A surface that mixes acidic and hydrophobic side chains sets a binder two tasks: covering the nonpolar patches, and compensating any carboxylate it strips of water. The site here, spread over helices and strands of a YCII-related domain-containing protein from Mucor, is such a surface.

Target sequence: MTDKHHFMVVLHDYTDSGALDRRLSVRDKHLQGALKAESEGNLLVGGAILDNHESSKMKGSVLLLAAKSIEEIDDMIIQDPYYKAKVWEKWEVYPIKW

Starting antibody Fv: VH: QVQLQESGPGLVKPSETLSLTCTVSGGPILTAVTQLGWIRQPPGKGLEWIGSIDHKGSTNYNPSLKSRVTISVDTSKNQFSLKMNSMTAADTAVYYCARIRVTTYTYPDPRLSLYVEYWGQGTLVTVSS VL: QSALTQPPSVSGAPGQRVAISCTGSSANIGAGNDVHWYQQLPRTAPKLLIYGNSERASGVPDRFSGSQSGTSASLVITGLQPEDEADYFCQSIESSSYNLVFGTGTKVTVL

Co-folded model of the target and the binder:
């Protein structure tokens, strides 16, 4: 049994005109990592944040994670294809109970 | 493993400019969760933060030094630098480059935590005529 | 700006407990900012010891512990060893500027 806690992470994409194209260009690599993290019990839920449900343009991500610390979450984020390709600009981490 | 190494002259004449470079290896030089900084320690004395630079290029300097300090980053060389003008004998110190970890907390209230995760070995700079 | 205040020295015999205080103000520790600690062995660079008030850096023995309350913080070393003889510095930030602020330093002597 690991000493992990649950967190909600809200990630915001860059807002320049190229950000969505960069997101789409690396989405498959990102999803491969997300599936791996899910299979290891580290990612509980993941989804895209949309501008609205009509146009459904992706502008961020929401993640429910199991991790030991905020620093561990920060390390995971900076290794993600979305961070490396300049899709994710900034994020907030909320400790949660569920 | 991330390592930092200072390089530059060990002797500087009074009124001249100190120029130091720090080479970062074993990881990315800057991310959204790190800053790069310079800290000095006069012989036998305590630590003084000189300044820092973040991943967006925003600088923050010790108010007592900021009029003569410039920190810059060359990401293509995995290096960052310190320039300090108008050196005097009071500036004789060991100069450390530093990688600073930034953690953002949102609960219960927003705040930042900044600490030096990795220190360079330090380089002695003597100001003497 | 203002340094965080530490006692200049503390001492203890091997196996004993020593505590190092770090006193700030409402502009730094008292504003809820974390306190971090560094160990500087003779003729070496400082090394991260404690971060986030109480979290031990990788490889730091559990005889080192940190705490924070009000405008002050404390580093406690239990089971003092000869290799613990070093200078110890606390560090926090100033809230409005995010300037790093170091403590004045404490020399720990093992008797």
């Amino acid at each position: 049994m690991t000493d992990k806690h649950h967190f909600m992470v809200v990630l915001h994409d860059y807002t320049d005109s190229g950000a969505l194209d960069r997101r789409l260009s690396v989405r498959d690599k990102h999803l491969q990592g997300a599936l791996k993290a899910e299979s290891e019990g580290n990612l509980l839920v993941g989804g895209a944040i949309l501008d609205n449900h009509e146009s459904s343009k992706m502008k961020g991500s929401v993640l429910l994670l199991a991790a030991k610390s905020i620093e561990e979450i920060d390390d995971m984020i900076i290794q993600d294809p979305y961070y490396k390709a300049k899709v994710w600009e900034k994020w907030e981490v909320y400790p949660i109970k569920w | 493993q991330v390592q930092l190494q200072e390089s530059g002259p060990g002797l500087v004449k009074p009124s001249e400019t100190l120029s130091l470079t720090c080479t970062v290896s074993g990881g990315p030089i800057l991310t959204a969760v790190t800053q790069l900084g310079w800290i000095r320690q006069p012989p036998g004395k305590g630590l003084e933060w000189i300044g820092s630079i973040d991943h967006k290029g925003s600088t923050n300097y010790n108010p007592s030094l900021k009029s003569r300090v410039t920190i810059s980053v060359d990401t293509s060389k995995n290096q960052f630098s310190l320039k300090m003008n108008s050196m005097t004998a009071a500036d004789t110190a060991v100069y450390y480059c530093a990688r600073i970890r930034v953690t953002t907390y949102t609960y219960p209230d927003p705040r930042l935590s900044l600490y030096v995760e990795y220190w360079g070995q330090g380089t002695l700079v003597t100001v003497s005529s | 700006q203002s340094a965080l205040t530490q006692p200049p020295s503390v001492s203890g015999a091997p196996g004993q407990r020593v505590a190092i205080s770090c006193t700030g103000s409402s502009a730094n520790i008292g504003a809820g900012n974390d306190v971090h600690w560094y160990q500087q062995l003779p003729r070496t660079a400082p090394k991260l010891l404690i971060y986030g008030n109480s979290e031990r850096a990788s490889g730091v023995p559990d005889r080192f512990s940190g705490s924070q309350s009000g405008t002050s913080a404390s580093l406690v070393i239990t089971g003092l060893q000869p290799e613990d003889e070093a200078d110890y510095f606390c560090q926090s930030i100033e809230s409005s500027s995010y300037n790093l602020v170091f403590g004045t330093g404490t020399k720990v002597t093992v008797l």

Residues are numbered sequentially along each chain, and those marked heavy or light belong to the antibody. All structures and binding outcomes here come from computation, not experiment.

Problem. Heavy Thr106, in CDR-H3, rests against target Glu92 and Tyr94 and hydrogen-bonds to the Val93 backbone. What does T106Q do?

Solution. It outperforms the start in silico and is kept. Glutamine loses the hydrogen bond but still meets Glu92 and Tyr94. Its longer side chain may fit this strand better, though the contacts show no clear gain.

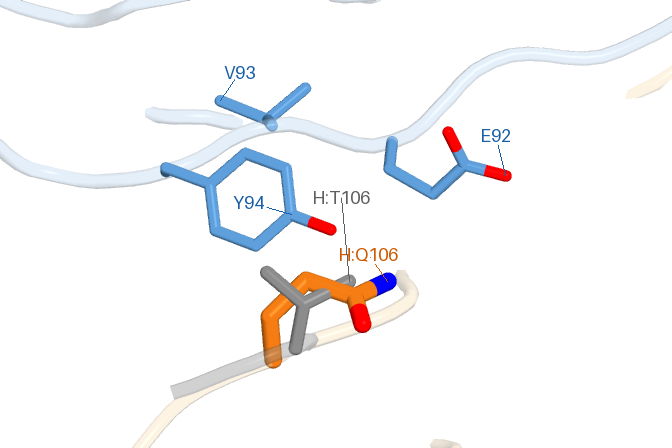
Heavy T106Q, with the old side chain gray, the new one orange, and target Glu92, Val93 and Tyr94 blue. The close-ups each come from a single predicted structure, whose polar contacts are dashed; only those that persist from model to model count as bonds in the text.

Problem. Heavy His55, in CDR-H2, makes no lasting target contact. How does H55F compare with the best design so far?

Solution. The prediction is about level, so histidine stays. Phenylalanine finds no steady partner either.

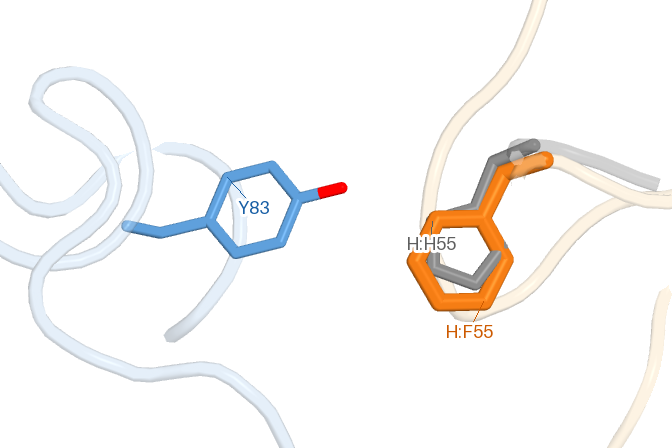
Heavy H55F with target Tyr83.

Problem. Heavy Arg101, in CDR-H3, forms a salt bridge with target Asp75, lies against Glu71 and hydrogen-bonds to its backbone. What follows from R101N?

Solution. Affinity is expected to fall sharply, and the edit is dropped. No reliable bound structure emerges. Short, neutral asparagine probably lacks both the reach and the charge to engage this acidic helix.

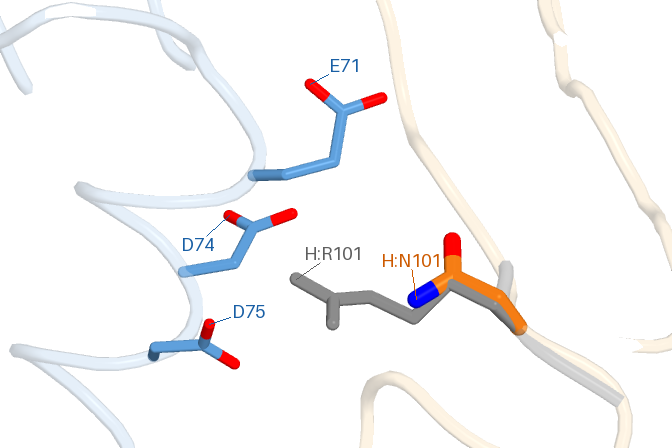
Heavy R101N on the earlier pose, with target Glu71, Asp74 and Asp75.

Problem. Heavy Ser58, in CDR-H2, has no steady partner, while heavy Thr103, in CDR-H3, touches target Ile70 and hydrogen-bonds to Glu71. How does heavy S58D/T103G fare?

Solution. The pair underperforms badly in silico and is discarded. Its placement on the target is uncertain. Glycine may loosen the loop, or added negative charge may be unwelcome; the effects cannot be separated.

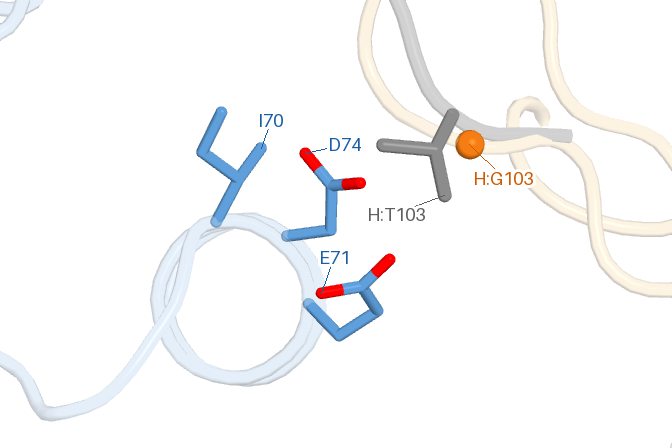
Heavy T103G with target Ile70, Glu71 and Asp74.

Problem. Heavy Tyr115, in CDR-H3, only grazes target Glu71. What happens with Y115K?

Solution. It is expected to enhance affinity and is carried forward. Lysine forms a salt bridge with Glu71, plausibly a better match for a carboxylate than a glancing ring. Heavy Thr103 loses its hydrogen bond to Glu71, while heavy Tyr107 gains contact with target Pro95.

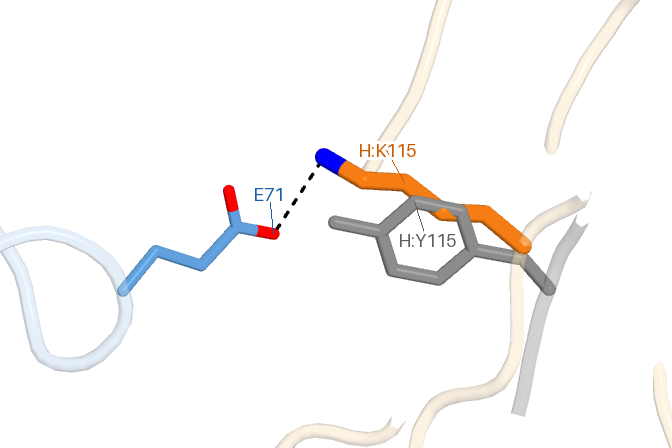
Heavy Y115K with target Glu71.

Problem. Heavy Val33, in CDR-H1, nestles against target Asp74, Ile78 and Trp91. What is the effect of V33T?

Solution. It neither helps nor hurts appreciably in the prediction, and valine stays. Threonine has a similar branched shape and keeps the same neighbours. Heavy Glu117 also comes near the like-charged target Glu71.

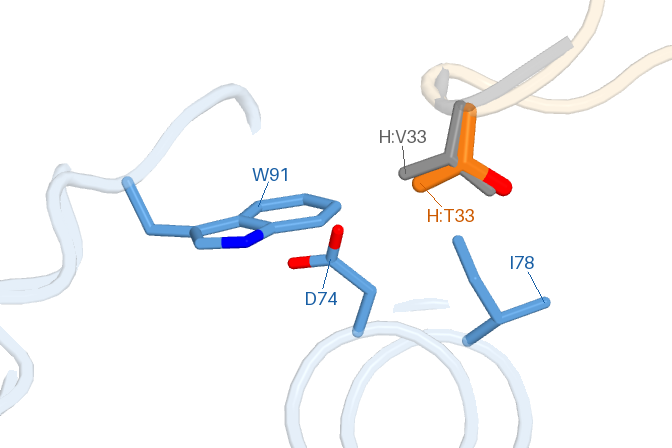
Heavy V33T with target Asp74, Ile78 and Trp91.

Problem. Heavy Val102, in CDR-H3, just brushes target Asp74. Where does V102N leave the design?

Solution. It comes out behind in the prediction and is dropped. Asparagine makes no steady contact. So small an interface change explains little; valine may instead support the loop's shape.

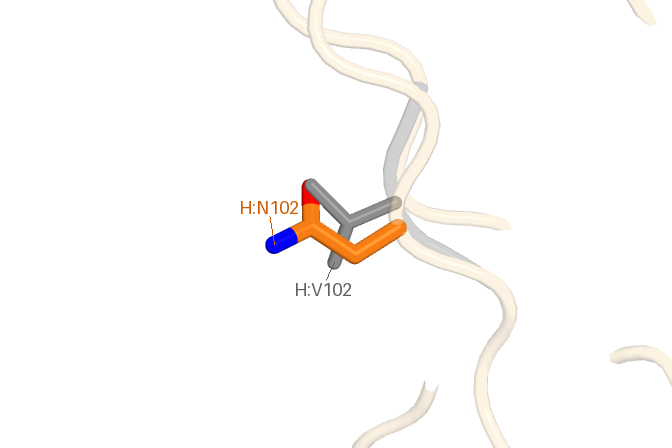
Heavy V102N, with no target residue close enough to draw.

Problem. Heavy Arg101 engages target Glu71 and Asp75. What does R101E do?

Solution. It is expected to hurt greatly, so arginine stays. The model finds no convincing complex. Glutamate would face acids that repel it, but since asparagine also fares badly, losing arginine may be enough.

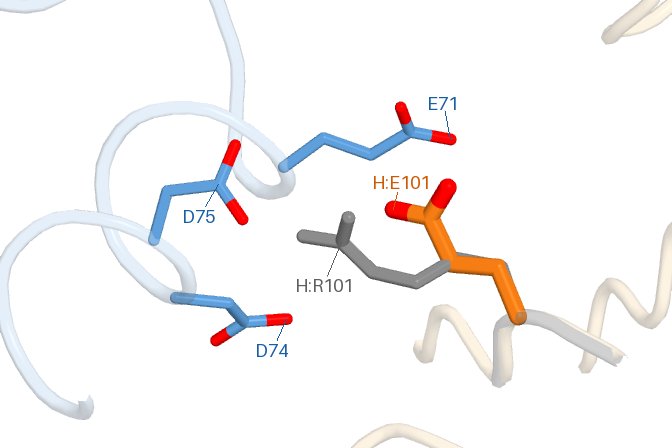
Heavy R101E on the earlier pose, with target Glu71, Asp74 and Asp75.

Problem. Heavy Tyr105, in CDR-H3, leans on target Ile70. How does Y105P compare?

Solution. It falls far behind in the prediction and is set aside. Proline only skims target Val93, and the loop's contacts shift. Heavy Thr104 hydrogen-bonds to target Asp74 and Trp91, heavy Gln106 leaves Glu92 and Tyr94 for Ile70, and heavy Tyr107 leaves Pro95. The new bonds apparently cannot replace the lost packing.

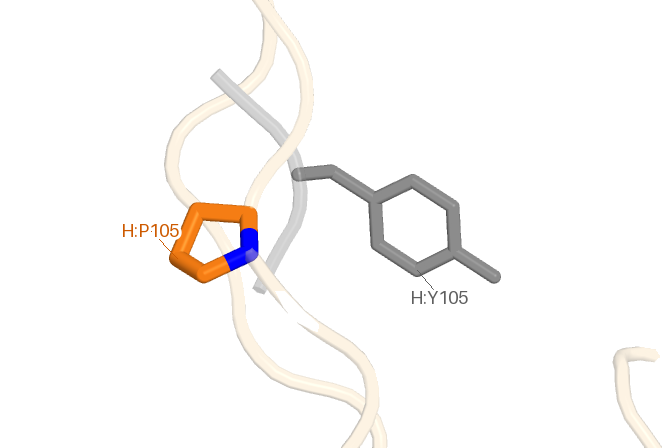
Heavy Y105P, with the old binder laid onto the new pose and no target residue close enough to draw.

Problem. Heavy Thr31, in CDR-H1, touches target Ile78, while light Tyr98, in CDR-L3, has no steady target contact. What comes of heavy T31N/light Y98N?

Solution. The pair outperforms the best design so far by a wide margin in silico, and both edits are kept. Heavy Asn31 lies against target Tyr83, light Asn98 still has no partner, and heavy Tyr107 loses target Pro95. The Tyr83 contact may contribute, but neither edit is tested alone.

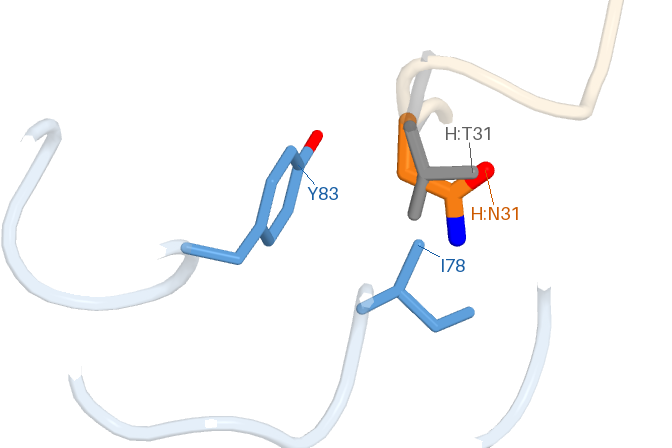
Heavy T31N with target Ile78 and Tyr83.

Problem. Heavy Tyr105 covers target Ile70. What happens with Y105R?

Solution. It is expected to reduce affinity greatly and is dropped. Arginine holds no steady contact. Although the site is acidic overall, the partner here is hydrophobic and probably suits a ring better than a charge.

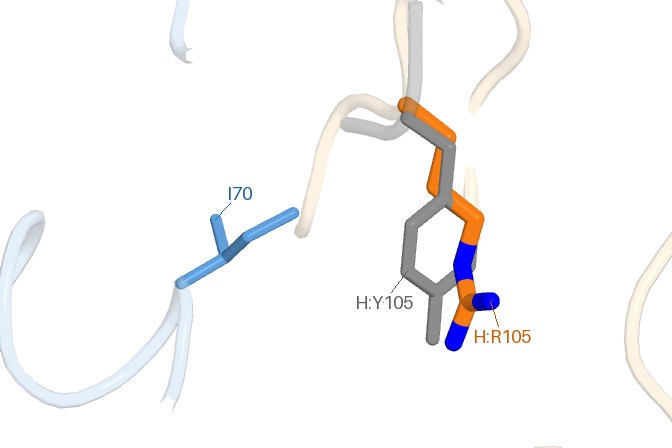
Heavy Y105R with target Ile70.

Problem. With heavy Tyr105 still against target Ile70, how does Y105G fare?

Solution. This design underperforms severely in silico, so tyrosine stays. Glycine scarcely reaches Ile70. Heavy Gln106 moves from target Glu92 and Tyr94 to Ile70 and Pro95, and heavy Tyr107 meets Glu92. All the replacements lose the ring's packing on Ile70, the likely common cause.

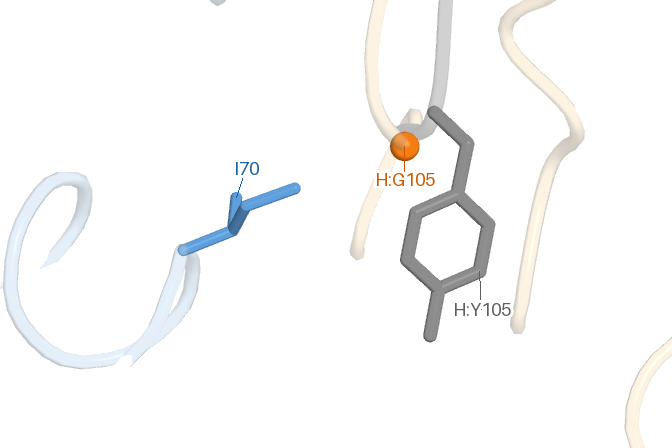
Heavy Y105G with target Ile70.

Problem. Heavy Asn31 rests on target Tyr83. What does N31D do?

Solution. Expected affinity is about unchanged, and asparagine stays. Aspartate, nearly the same shape, keeps the contact, suggesting that this position tolerates negative charge.

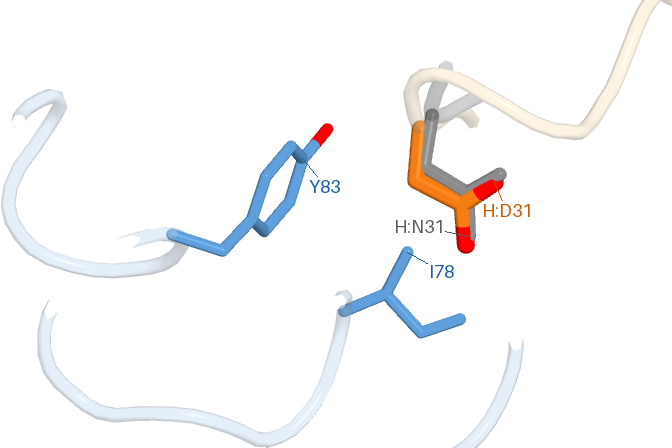
Heavy N31D with target Ile78 and Tyr83.

Problem. Light Tyr51, in the framework, makes glancing contact with target Glu71. What follows from Y51W?

Solution. The design comes out roughly even in the prediction, and the edit is not kept. Tryptophan presses more fully against Glu71, but a larger ring may offer a carboxylate little.

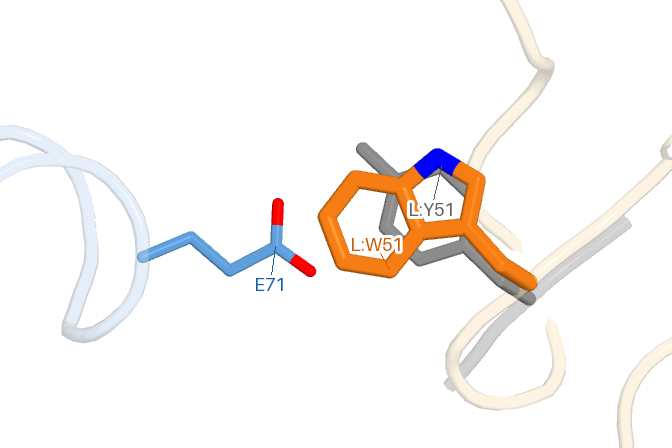
Light Y51W with target Glu71.

Problem. Heavy Val33 contacts target Asp74, Ile78 and Trp91, and heavy Arg101 holds Glu71 and Asp75. How does heavy V33S/R101T compare?

Solution. The pair is expected to hurt badly and is discarded. No dependable bound arrangement appears. Losing arginine could suffice, judging by the single edits there, so serine's effect remains unknown.

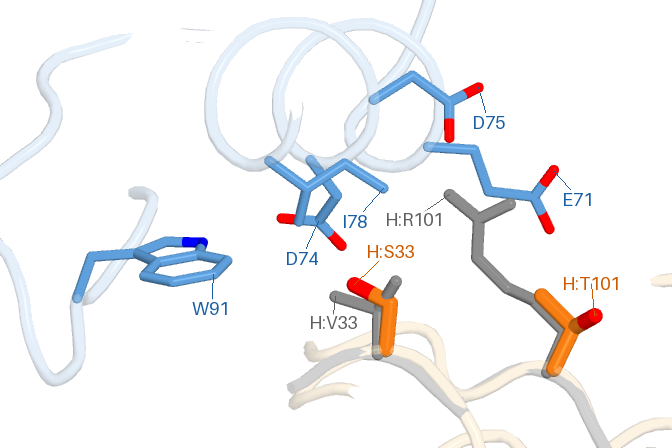
Heavy V33S/R101T on the earlier pose, with target Glu71, Asp74, Asp75, Ile78 and Trp91.

Problem. Heavy Lys115 forms a salt bridge with target Glu71. What does K115Y do in the present design?

Solution. It comes out far behind in the prediction, so lysine stays. Tyrosine has no steady contact, and although heavy Thr103 regains its hydrogen bond to Glu71, that seems a poor substitute for the charge pair.

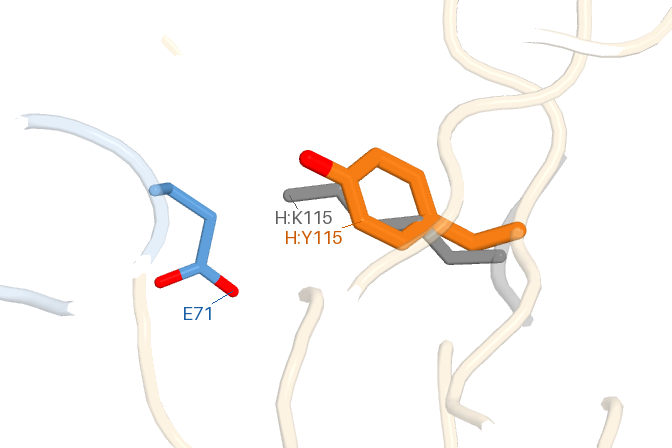
Heavy K115Y with target Glu71.

Problem. Heavy Lys115 remains paired with target Glu71. What happens with K115R?

Solution. The two perform about equally in silico, and lysine is retained. Arginine preserves the salt bridge, while heavy Thr103 touches and hydrogen-bonds to Glu71. Positive charge appears to matter more than which residue supplies it.

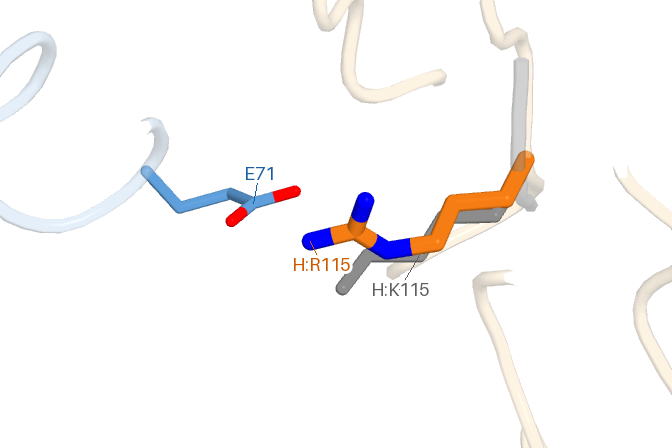
Heavy K115R with target Glu71.

Problem. Heavy Arg101 engages target Glu71 and Asp75, and heavy Thr103 sits against Ile70. How does heavy R101L/T103N fare?

Solution. The pair is expected to reduce affinity sharply and is dropped. The model cannot place it with confidence. Leucine cannot form a salt bridge, a likely cause, though asparagine's share is unresolved.

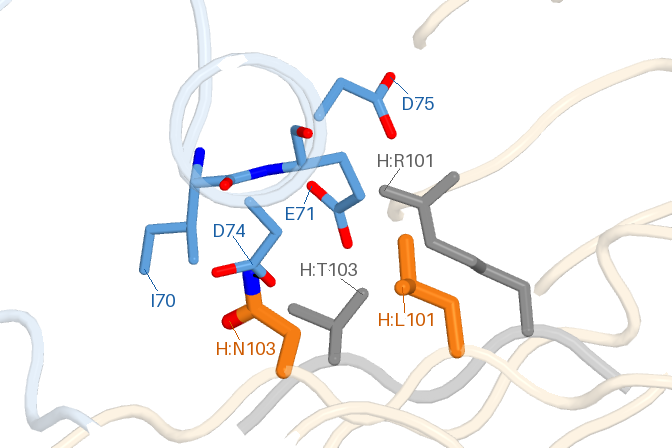
Heavy R101L/T103N with target Ile70, Glu71, Asp74 and Asp75.

The best design overall carries heavy T31N/T106Q/Y115K and light Y98N. It comes out far ahead of the start in the prediction, with a confidently modelled interface.

Final sequence: VH: QVQLQESGPGLVKPSETLSLTCTVSGGPILNAVTQLGWIRQPPGKGLEWIGSIDHKGSTNYNPSLKSRVTISVDTSKNQFSLKMNSMTAADTAVYYCARIRVTTYQYPDPRLSLKVEYWGQGTLVTVSS VL: QSALTQPPSVSGAPGQRVAISCTGSSANIGAGNDVHWYQQLPRTAPKLLIYGNSERASGVPDRFSGSQSGTSASLVITGLQPEDEADYFCQSIESSSNNLVFGTGTKVTVL

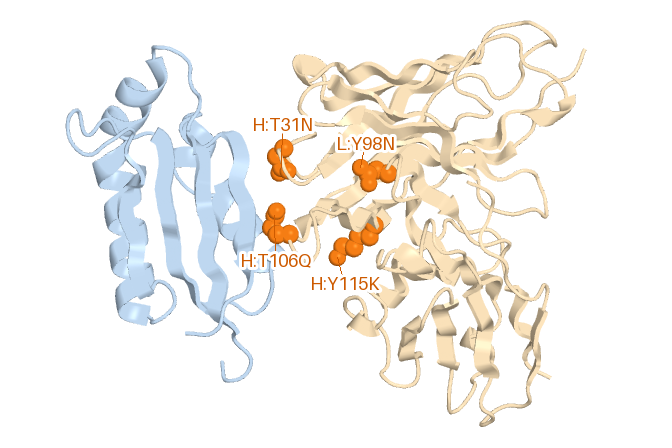
The final complex, with the target pale blue, the binder pale orange and side chains that differ from the start as orange spheres.

For this target, the predictions favor positive charge facing the acidic helix: arginine at heavy 101 for Asp75 and Glu71, and lysine or arginine at heavy 115 for Glu71. They favor tyrosine at heavy 105 over target Ile70, and glutamine over threonine at heavy 106 beside Glu92 and Tyr94.

In CDR-H1, branched valine or threonine at heavy 33 fits against target Asp74, Ile78 and Trp91, and asparagine or aspartate at heavy 31 lies on Tyr83. Heavy Ala32, touching target Tyr83 and Trp91, and heavy Lys56, paired with Glu89, also carry the modelled interface but are untested.

The predictions argue against removing the positive charge at heavy 101 or 115, replacing the ring at heavy 105 with proline, glycine or arginine, and putting asparagine at heavy 102. Larger rings at heavy 55 and light 51 bring no expected gain.